User: The target is a nuclear transport factor 2 family protein from Alphaproteobacteria.

Target sequence: MTTPAIVSAVIAAVNGGNLPGFLDLFDTMGVVDDWGSVYRGHEAIRAWSDRELIGVAANFTLKDAQQHGDTAWMRVQVGGNGFTGPSRFAFAMHDGRIVRMTITAD

Starting binder: GKEELIKRAKELAAAVKKAEKEGELPIKAILYDPEALKAYKKFEAALLEYGKNHPELLEQFEHTKRTGELSVLRKFALFVAAQLSK

In silico complex, binder last:
Amino acid sequence: MTTPAIVSAVIAAVNGGNLPGFLDLFDTMGVVDDWGSVYRGHEAIRAWSDRELIGVAANFTLKDAQQHGDTAWMRVQVGGNGFTGPSRFAFAMHDGRIVRMTITAD
Amino acid sequence: GKEELIKRAKELAAAVKKAEKEGELPIKAILYDPEALKAYKKFEAALLEYGKNHPELLEQFEHTKRTGELSVLRKFALFVAAQLSK
């Protein structure tokens, strides 16, 4: 199976440290749900990424991914200077933009 | 053992999430929240006991502490609970 475009884009943005590119993947009202902590809108997502994702040099190694219509998921190993460990990302999308990205245990 | 660690991990994650609603906090802030401190000490004791035979988990705990971030501690606790529940 080919890697879903949204999964490839997220991994490329995060691993490349590309915060503007990462934010552009989200709808302007998009949401990150990070293990139960919720961040709404680009400004909150940017601040969260600075603290816990791109700002701590997070690195994703893809294990598996699938897409089913407007939903997708990926399983990744997260490395870097913040949380490290396996994680599962679920994406709900509308018109090709992320409206909700949910991160949980794998 | 395993069941005790799962319980204490879930309790710590909940206590930290409650404390973090007041704002982003370093791990040191746990000293000023009696509920979170109690949960942390029970989690630590359970983790150290279980970890006698699981050194990778102890190393992850040391990494977590080095970050200094309560959010990383919370996610580590949730990871531990999920991993051991498989």

Expert: All structures and changes in binding discussed here are computed, not measured.

User: Where does T67H/L78F stand relative to the starting binder?

Expert: Far behind in predicted binding. Originally, T67 in binder helix 4 grazes target N81 and G82, while L78 in helix 5 rests against target W35. The variant cannot be placed reliably. Either larger side chain might crowd the interface.

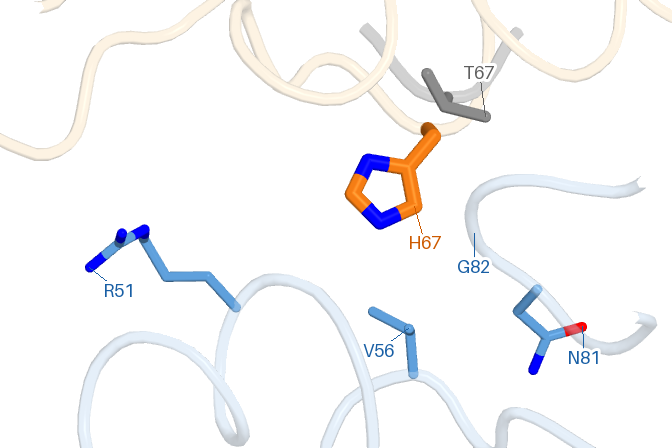
T67H near target R51, V56, N81 and G82, with the old side chain gray, the new one orange and target residues blue. These views use one predicted model apiece and draw its polar contacts as dashes; the description keeps to bonds found in a majority of the models.

User: Is L78G/F79M enhancing, neutral or detrimental for affinity?

Expert: Detrimental, by prediction. Glycine only brushes target W35 and A105. Methionine, also in helix 5, keeps phenylalanine's contacts with target F83 and P86 but loses W35. Binder Q83 gains contact with target P86, while binder R74 and K75 loosen their hold on target D34. Reduced coverage of W35 may contribute.

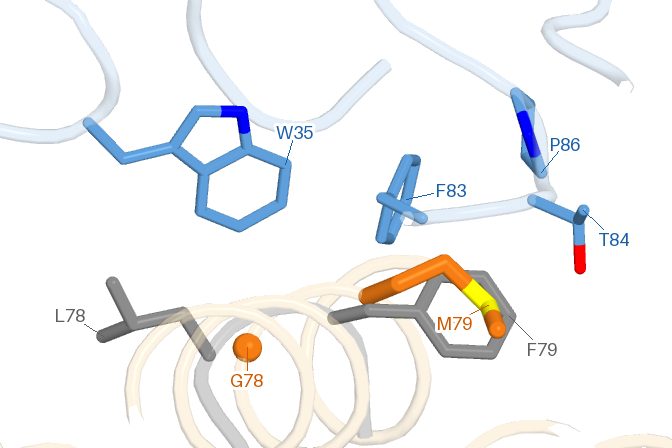
L78G/F79M beside target W35, F83, T84 and P86.

User: How would F76N/A82V change engagement with the target?

Expert: It greatly weakens predicted engagement. In helix 5, asparagine skims target F83 just as phenylalanine did, and valine makes fuller contact with target A105 than alanine. These contacts don't explain the drop.

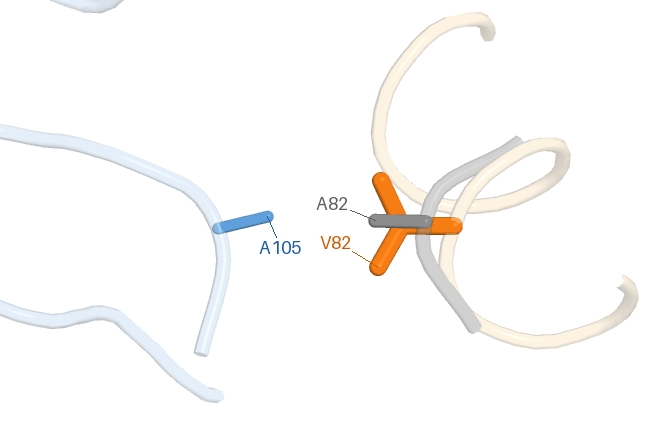
A82V beside target A105.

User: Would R74A count as affinity maturation?

Expert: No, predicted affinity erodes sharply. R74 in helix 5 lies against target W35 and hydrogen-bonds to target S37 and the backbone of D34 and W35. Alanine has neither the reach nor the side-chain donors, which probably explains why no dependable binding arrangement emerges.

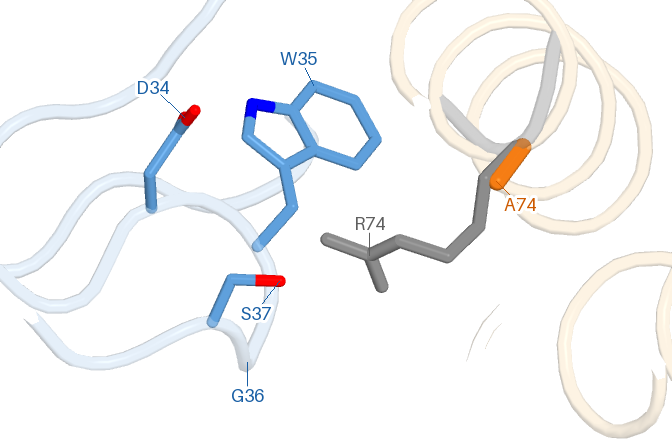
R74A laid onto the earlier design's pose, with target D34, W35, G36 and S37.

User: How does K86L compare with the best design so far?

Expert: It falls behind the starting binder in predicted binding. The terminal lysine lightly touches target D106, whereas leucine makes no lasting contact. Binder R74 also loses its bond to the target's D34 backbone. A positive charge may suit the acidic D106 better.

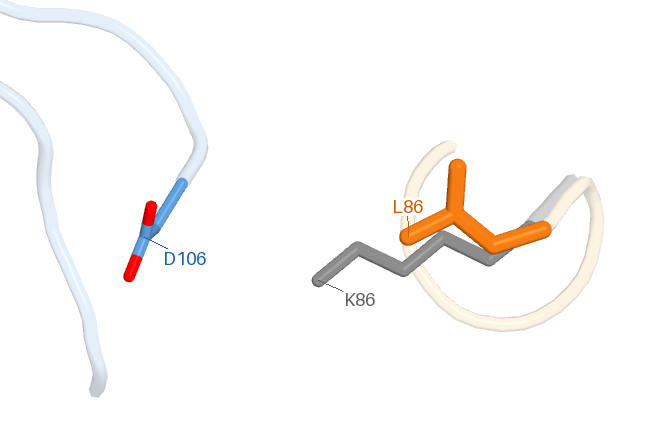
K86L near target D106.

User: How would you classify F76Y/L78K?

Expert: Strongly detrimental to predicted affinity, with no reliable placement. Binder F76 had grazed target F83, and L78 had leaned on target W35. Adding a hydroxyl and a charge near these aromatic rings could be costly, but their effects cannot be separated.

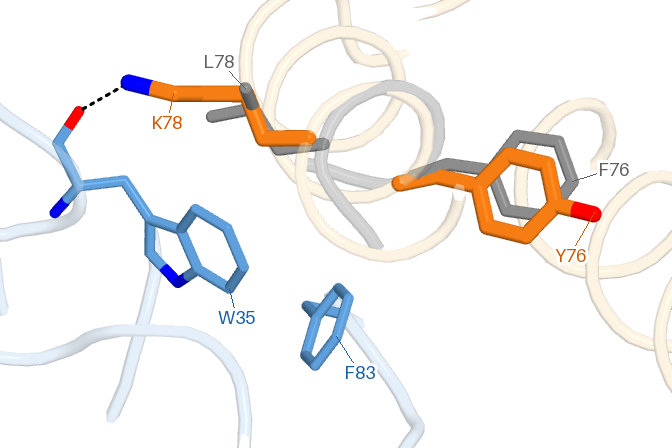
F76Y/L78K near target W35 and F83.

User: What does K17R/K75R do to engagement?

Expert: Predicted engagement is much weaker, and the pose is uncertain. K17 in helix 1 had hydrogen-bonded to the target's G36 backbone. K75 in helix 5 had lain along target D34, W35 and F83, forming salt bridges with D34 and E52. Both substitutions preserve charge, so shape may matter at either site.

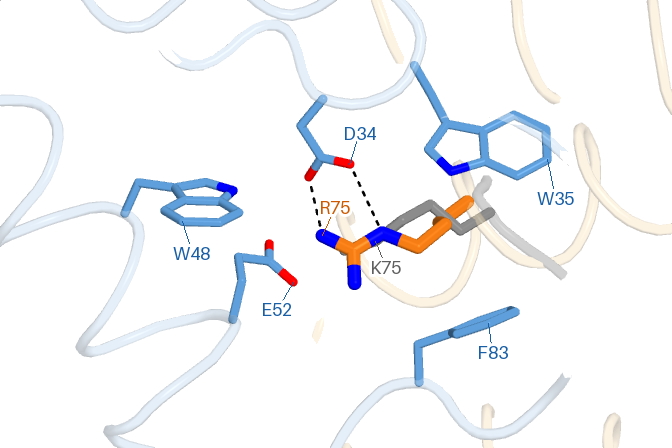
K75R among target D34, W35, W48, E52 and F83.

User: Is K75L an affinity-maturing change?

Expert: No, modelled affinity drops steeply, and the binder finds no convincing position. Leucine could offer a nonpolar surface to target W35 and F83, but cannot form salt bridges with D34 and E52. Lysine probably suits this site by combining a slender carbon chain with a charged tip.

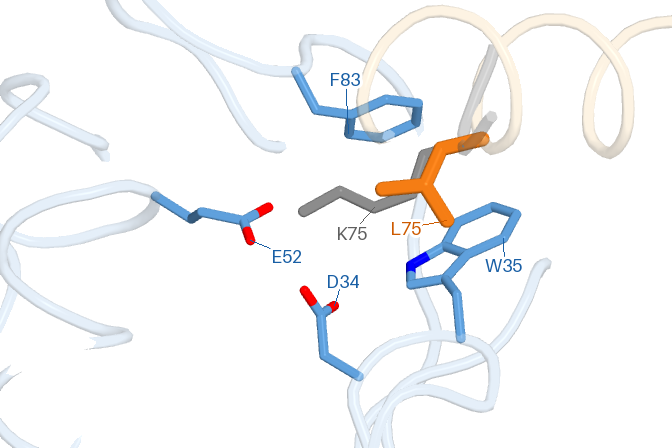
K75L laid onto the earlier design's pose, with target D34, W35, E52 and F83.

User: Where does K17R/L78V stand?

Expert: Far behind the starting binder in predicted binding. The substitutions alter the residues meeting the target's G36 backbone and W35 ring. With no trustworthy pose, the new contacts are unknown, and neither substitution can be singled out.

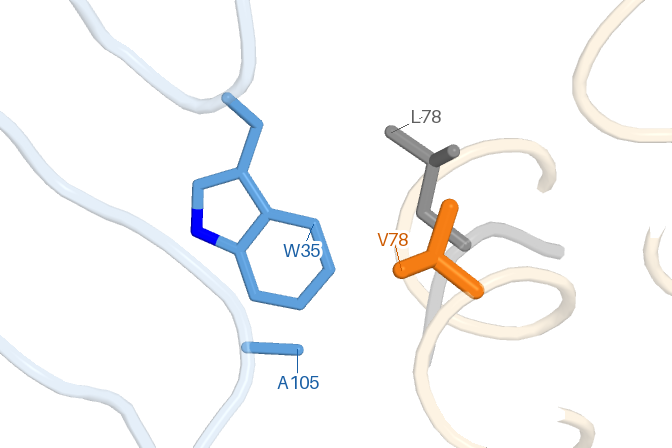
L78V near target W35 and A105.

User: Which category does L78A fall into?

Expert: Strongly detrimental, by prediction, with no dependable pose. Shortening leucine removes much of the surface that met target W35, suggesting this contact matters. Size cannot be the whole story, since glycine here, paired with F79M, was less damaging.

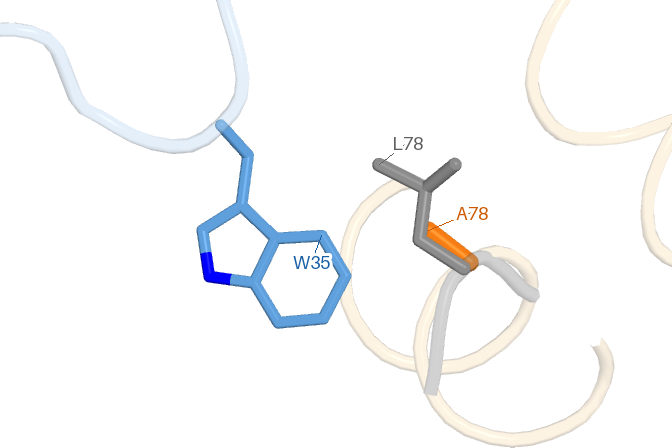
L78A beside target W35.

User: How would F79S affect engagement?

Expert: It strengthens predicted engagement, making this the best design so far. Phenylalanine touched target W35, F83 and P86; serine keeps only F83, while binder Q83 now meets target P86. Binder R74 loses its bonds to target S37 and the D34 backbone, and binder K75 no longer lies against D34. A smaller residue may let helix 5 settle better, though the contacts alone don't explain the gain.

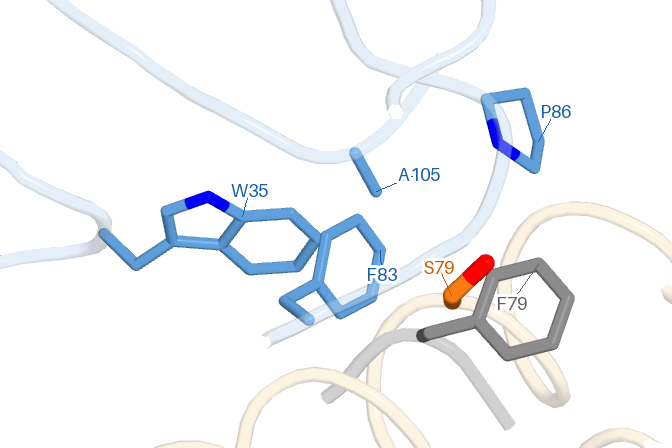
F79S with target W35, F83, P86 and A105.

User: Would L78F/Q83F mature affinity?

Expert: No, predicted affinity falls far below that of the F79S design. Phenylalanine at binder position 78 still meets target W35, but the one replacing binder Q83 loses target P86 and finds no stable partner. That loss or the extra bulk could be responsible.

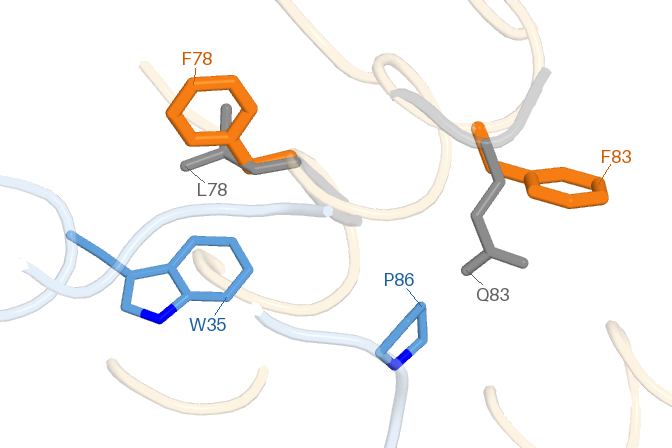
L78F/Q83F near target W35 and P86.

User: Where does S71T/L78V sit against the best design so far?

Expert: About level in predicted binding, so it is not kept. In helix 5, serine's hydrogen bond to target E52 gives way to a glancing threonine contact, while valine preserves contact with target W35. Valine is thus tolerable in this setting, despite the earlier K17R/L78V result.

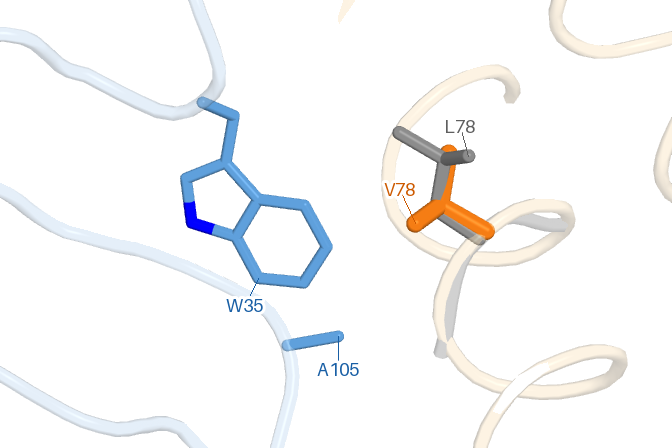
L78V with target W35 and A105.

User: How would you classify S79K?

Expert: Strongly detrimental to computed affinity. Lysine adds target W35 to serine's contact with target F83, but the binder shifts. Binder Q60, E69 and V72 gain contacts with target T84, R51 and E52, respectively. Binder H63 loses target G82 and T84, and binder E24 stops resting against R51. A long, charged residue may fit poorly beside these rings.

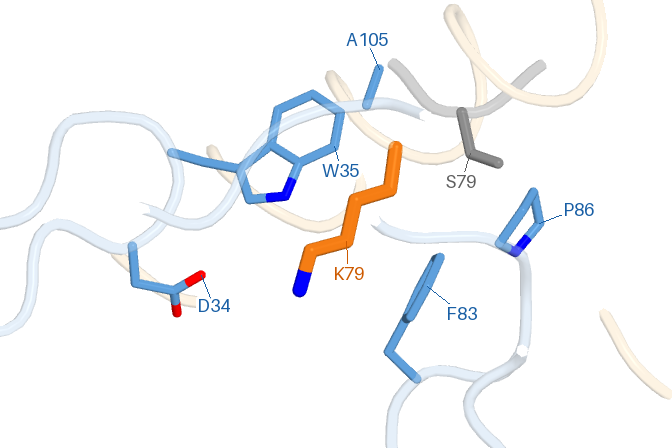
S79K with target D34, W35, F83, P86 and A105.

User: How would R74Y/F76M change engagement?

Expert: It weakens predicted engagement greatly, leaving the pose unresolved. Binder R74 had bonded to the target's W35 backbone, and binder F76 had skimmed target F83. Losing arginine is a plausible cause, given R74A, but F76M may contribute.

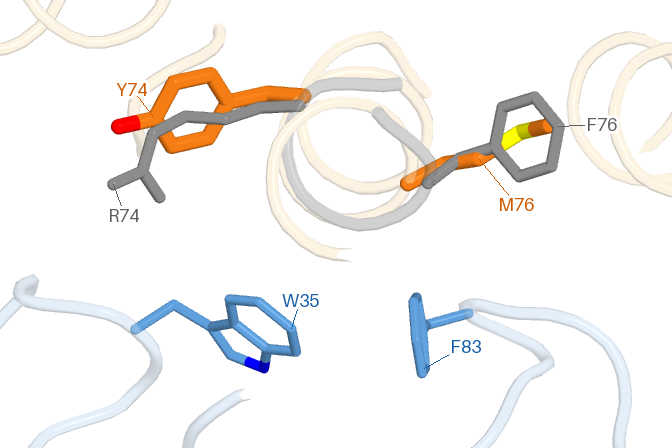
R74Y/F76M near target W35 and F83.

User: Does L31A/E69S qualify as affinity maturation?

Expert: Yes, predicted affinity improves, and both substitutions join F79S in the best design so far. Neither position 31 in binder helix 2 nor position 69 in a binder loop steadily contacts the target, before or after. The contacts therefore offer no explanation, and the effect may be indirect.

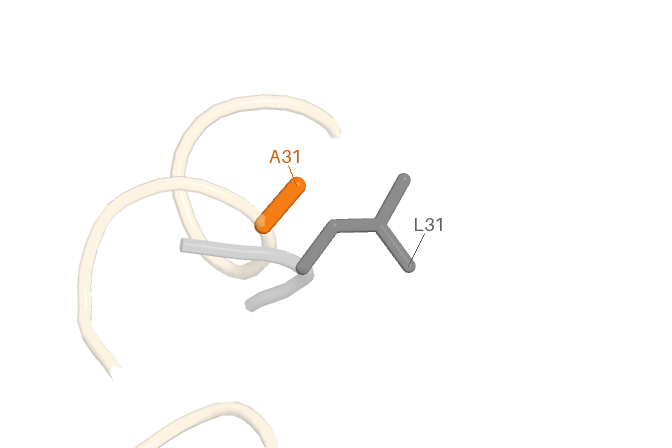
L31A, with no target residue close enough to be drawn.

User: Where does K17R/P26S stand?

Expert: Ahead in predicted binding, so both are carried forward. Arginine keeps lysine's hydrogen bond to the target's G36 backbone and adds one to target S37. Binder loop position 26 has no steady target contact either way, and binder E24 no longer rests against target R51. Arginine's broader hydrogen-bonding group may help, but it is never tested alone, and it fared badly with other partners on the starting binder.

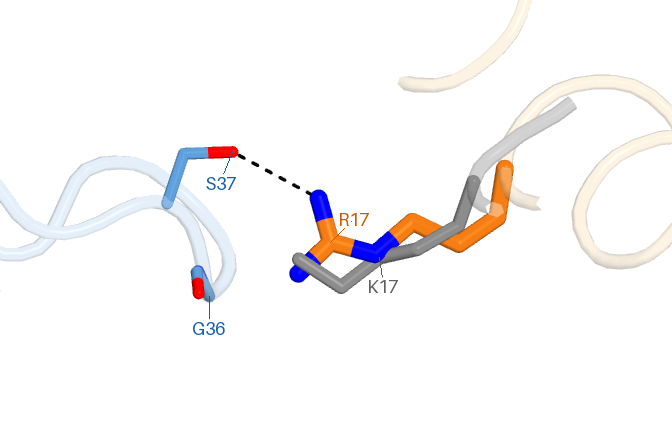
K17R beside target G36 and S37.

User: Is Q60A enhancing, neutral or detrimental?

Expert: Roughly neutral for predicted affinity, and it is not kept. Glutamine in binder helix 4 only brushes target T84 and G85, and alanine loses that touch, which apparently contributes little.

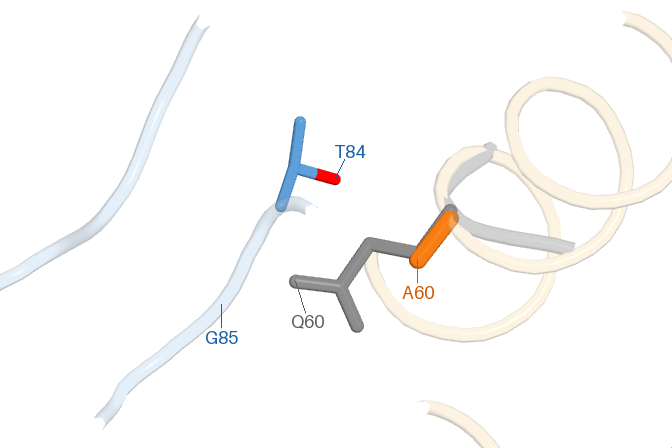
Q60A near target T84 and G85.

User: What would R17K/S79F do to engagement?

Expert: It weakens predicted engagement and is not kept. Lysine gives up arginine's hydrogen bonds and merely grazes target G36. Phenylalanine regains target W35 and P86, and binder R74 recovers its bonds to target D34 and S37, but binder Q83 loses P86. The result fits the earlier gains, though it cannot separate the two reversions.

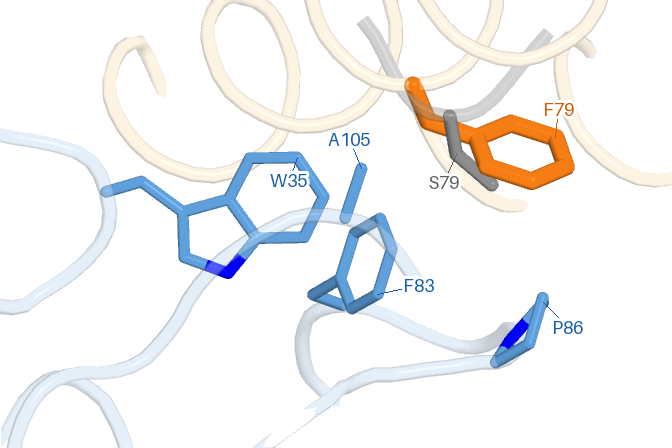
S79F with target W35, F83, P86 and A105.

User: Which design is best overall?

Expert: The one carrying K17R/P26S/L31A/E69S/F79S. Its predicted binding is far better than the starting binder's, and its interface is modelled with confidence.

Final binder: GKEELIKRAKELAAAVRKAEKEGELSIKAIAYDPEALKAYKKFEAALLEYGKNHPELLEQFEHTKRTGSLSVLRKFALSVAAQLSK

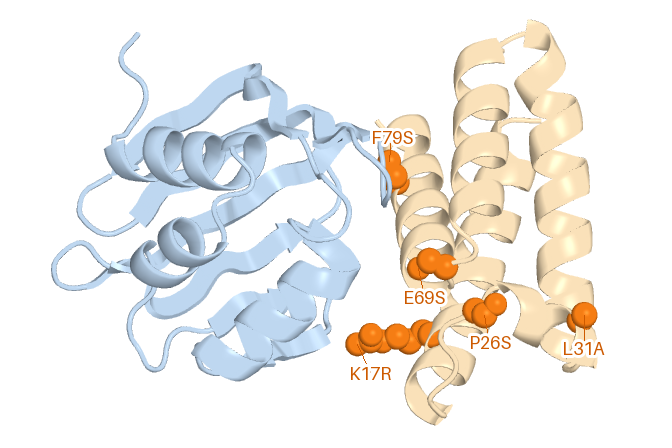
The final complex, with the target pale blue, the binder pale orange and side chains that differ from the start as orange spheres.

User: What does this target want from a binder?

Expert: The predictions favor a helix laid against target W35 and F83, with polar contacts around it. Binder helix 5 supplies K75, which touches both rings and forms salt bridges with target D34 and E52, and R74, which bonds to the W35 backbone. Position 78 suits a branched aliphatic residue against W35: leucine, or in one setting valine. Position 79 does best with a small serine against target F83, leaving binder Q83 to meet target P86.

Around this core, binder R17 bonds to target G36 and S37, and binder K86 to the target's D106 backbone. Binder S71 bonds to target E52, though that bond appears dispensable. Binder H63 meets target N81, G82 and T84, and binder V72 meets target G82 and F83, but neither is tested by substitution.

The predictions argue against alanine at binder positions 74 or 78, leucine at 75 or 86, and lysine at 79. Replacing binder F76 or putting phenylalanine at 78 also warrants caution, although the evidence comes only from paired substitutions. Extra contacts alone do not guarantee better predicted binding.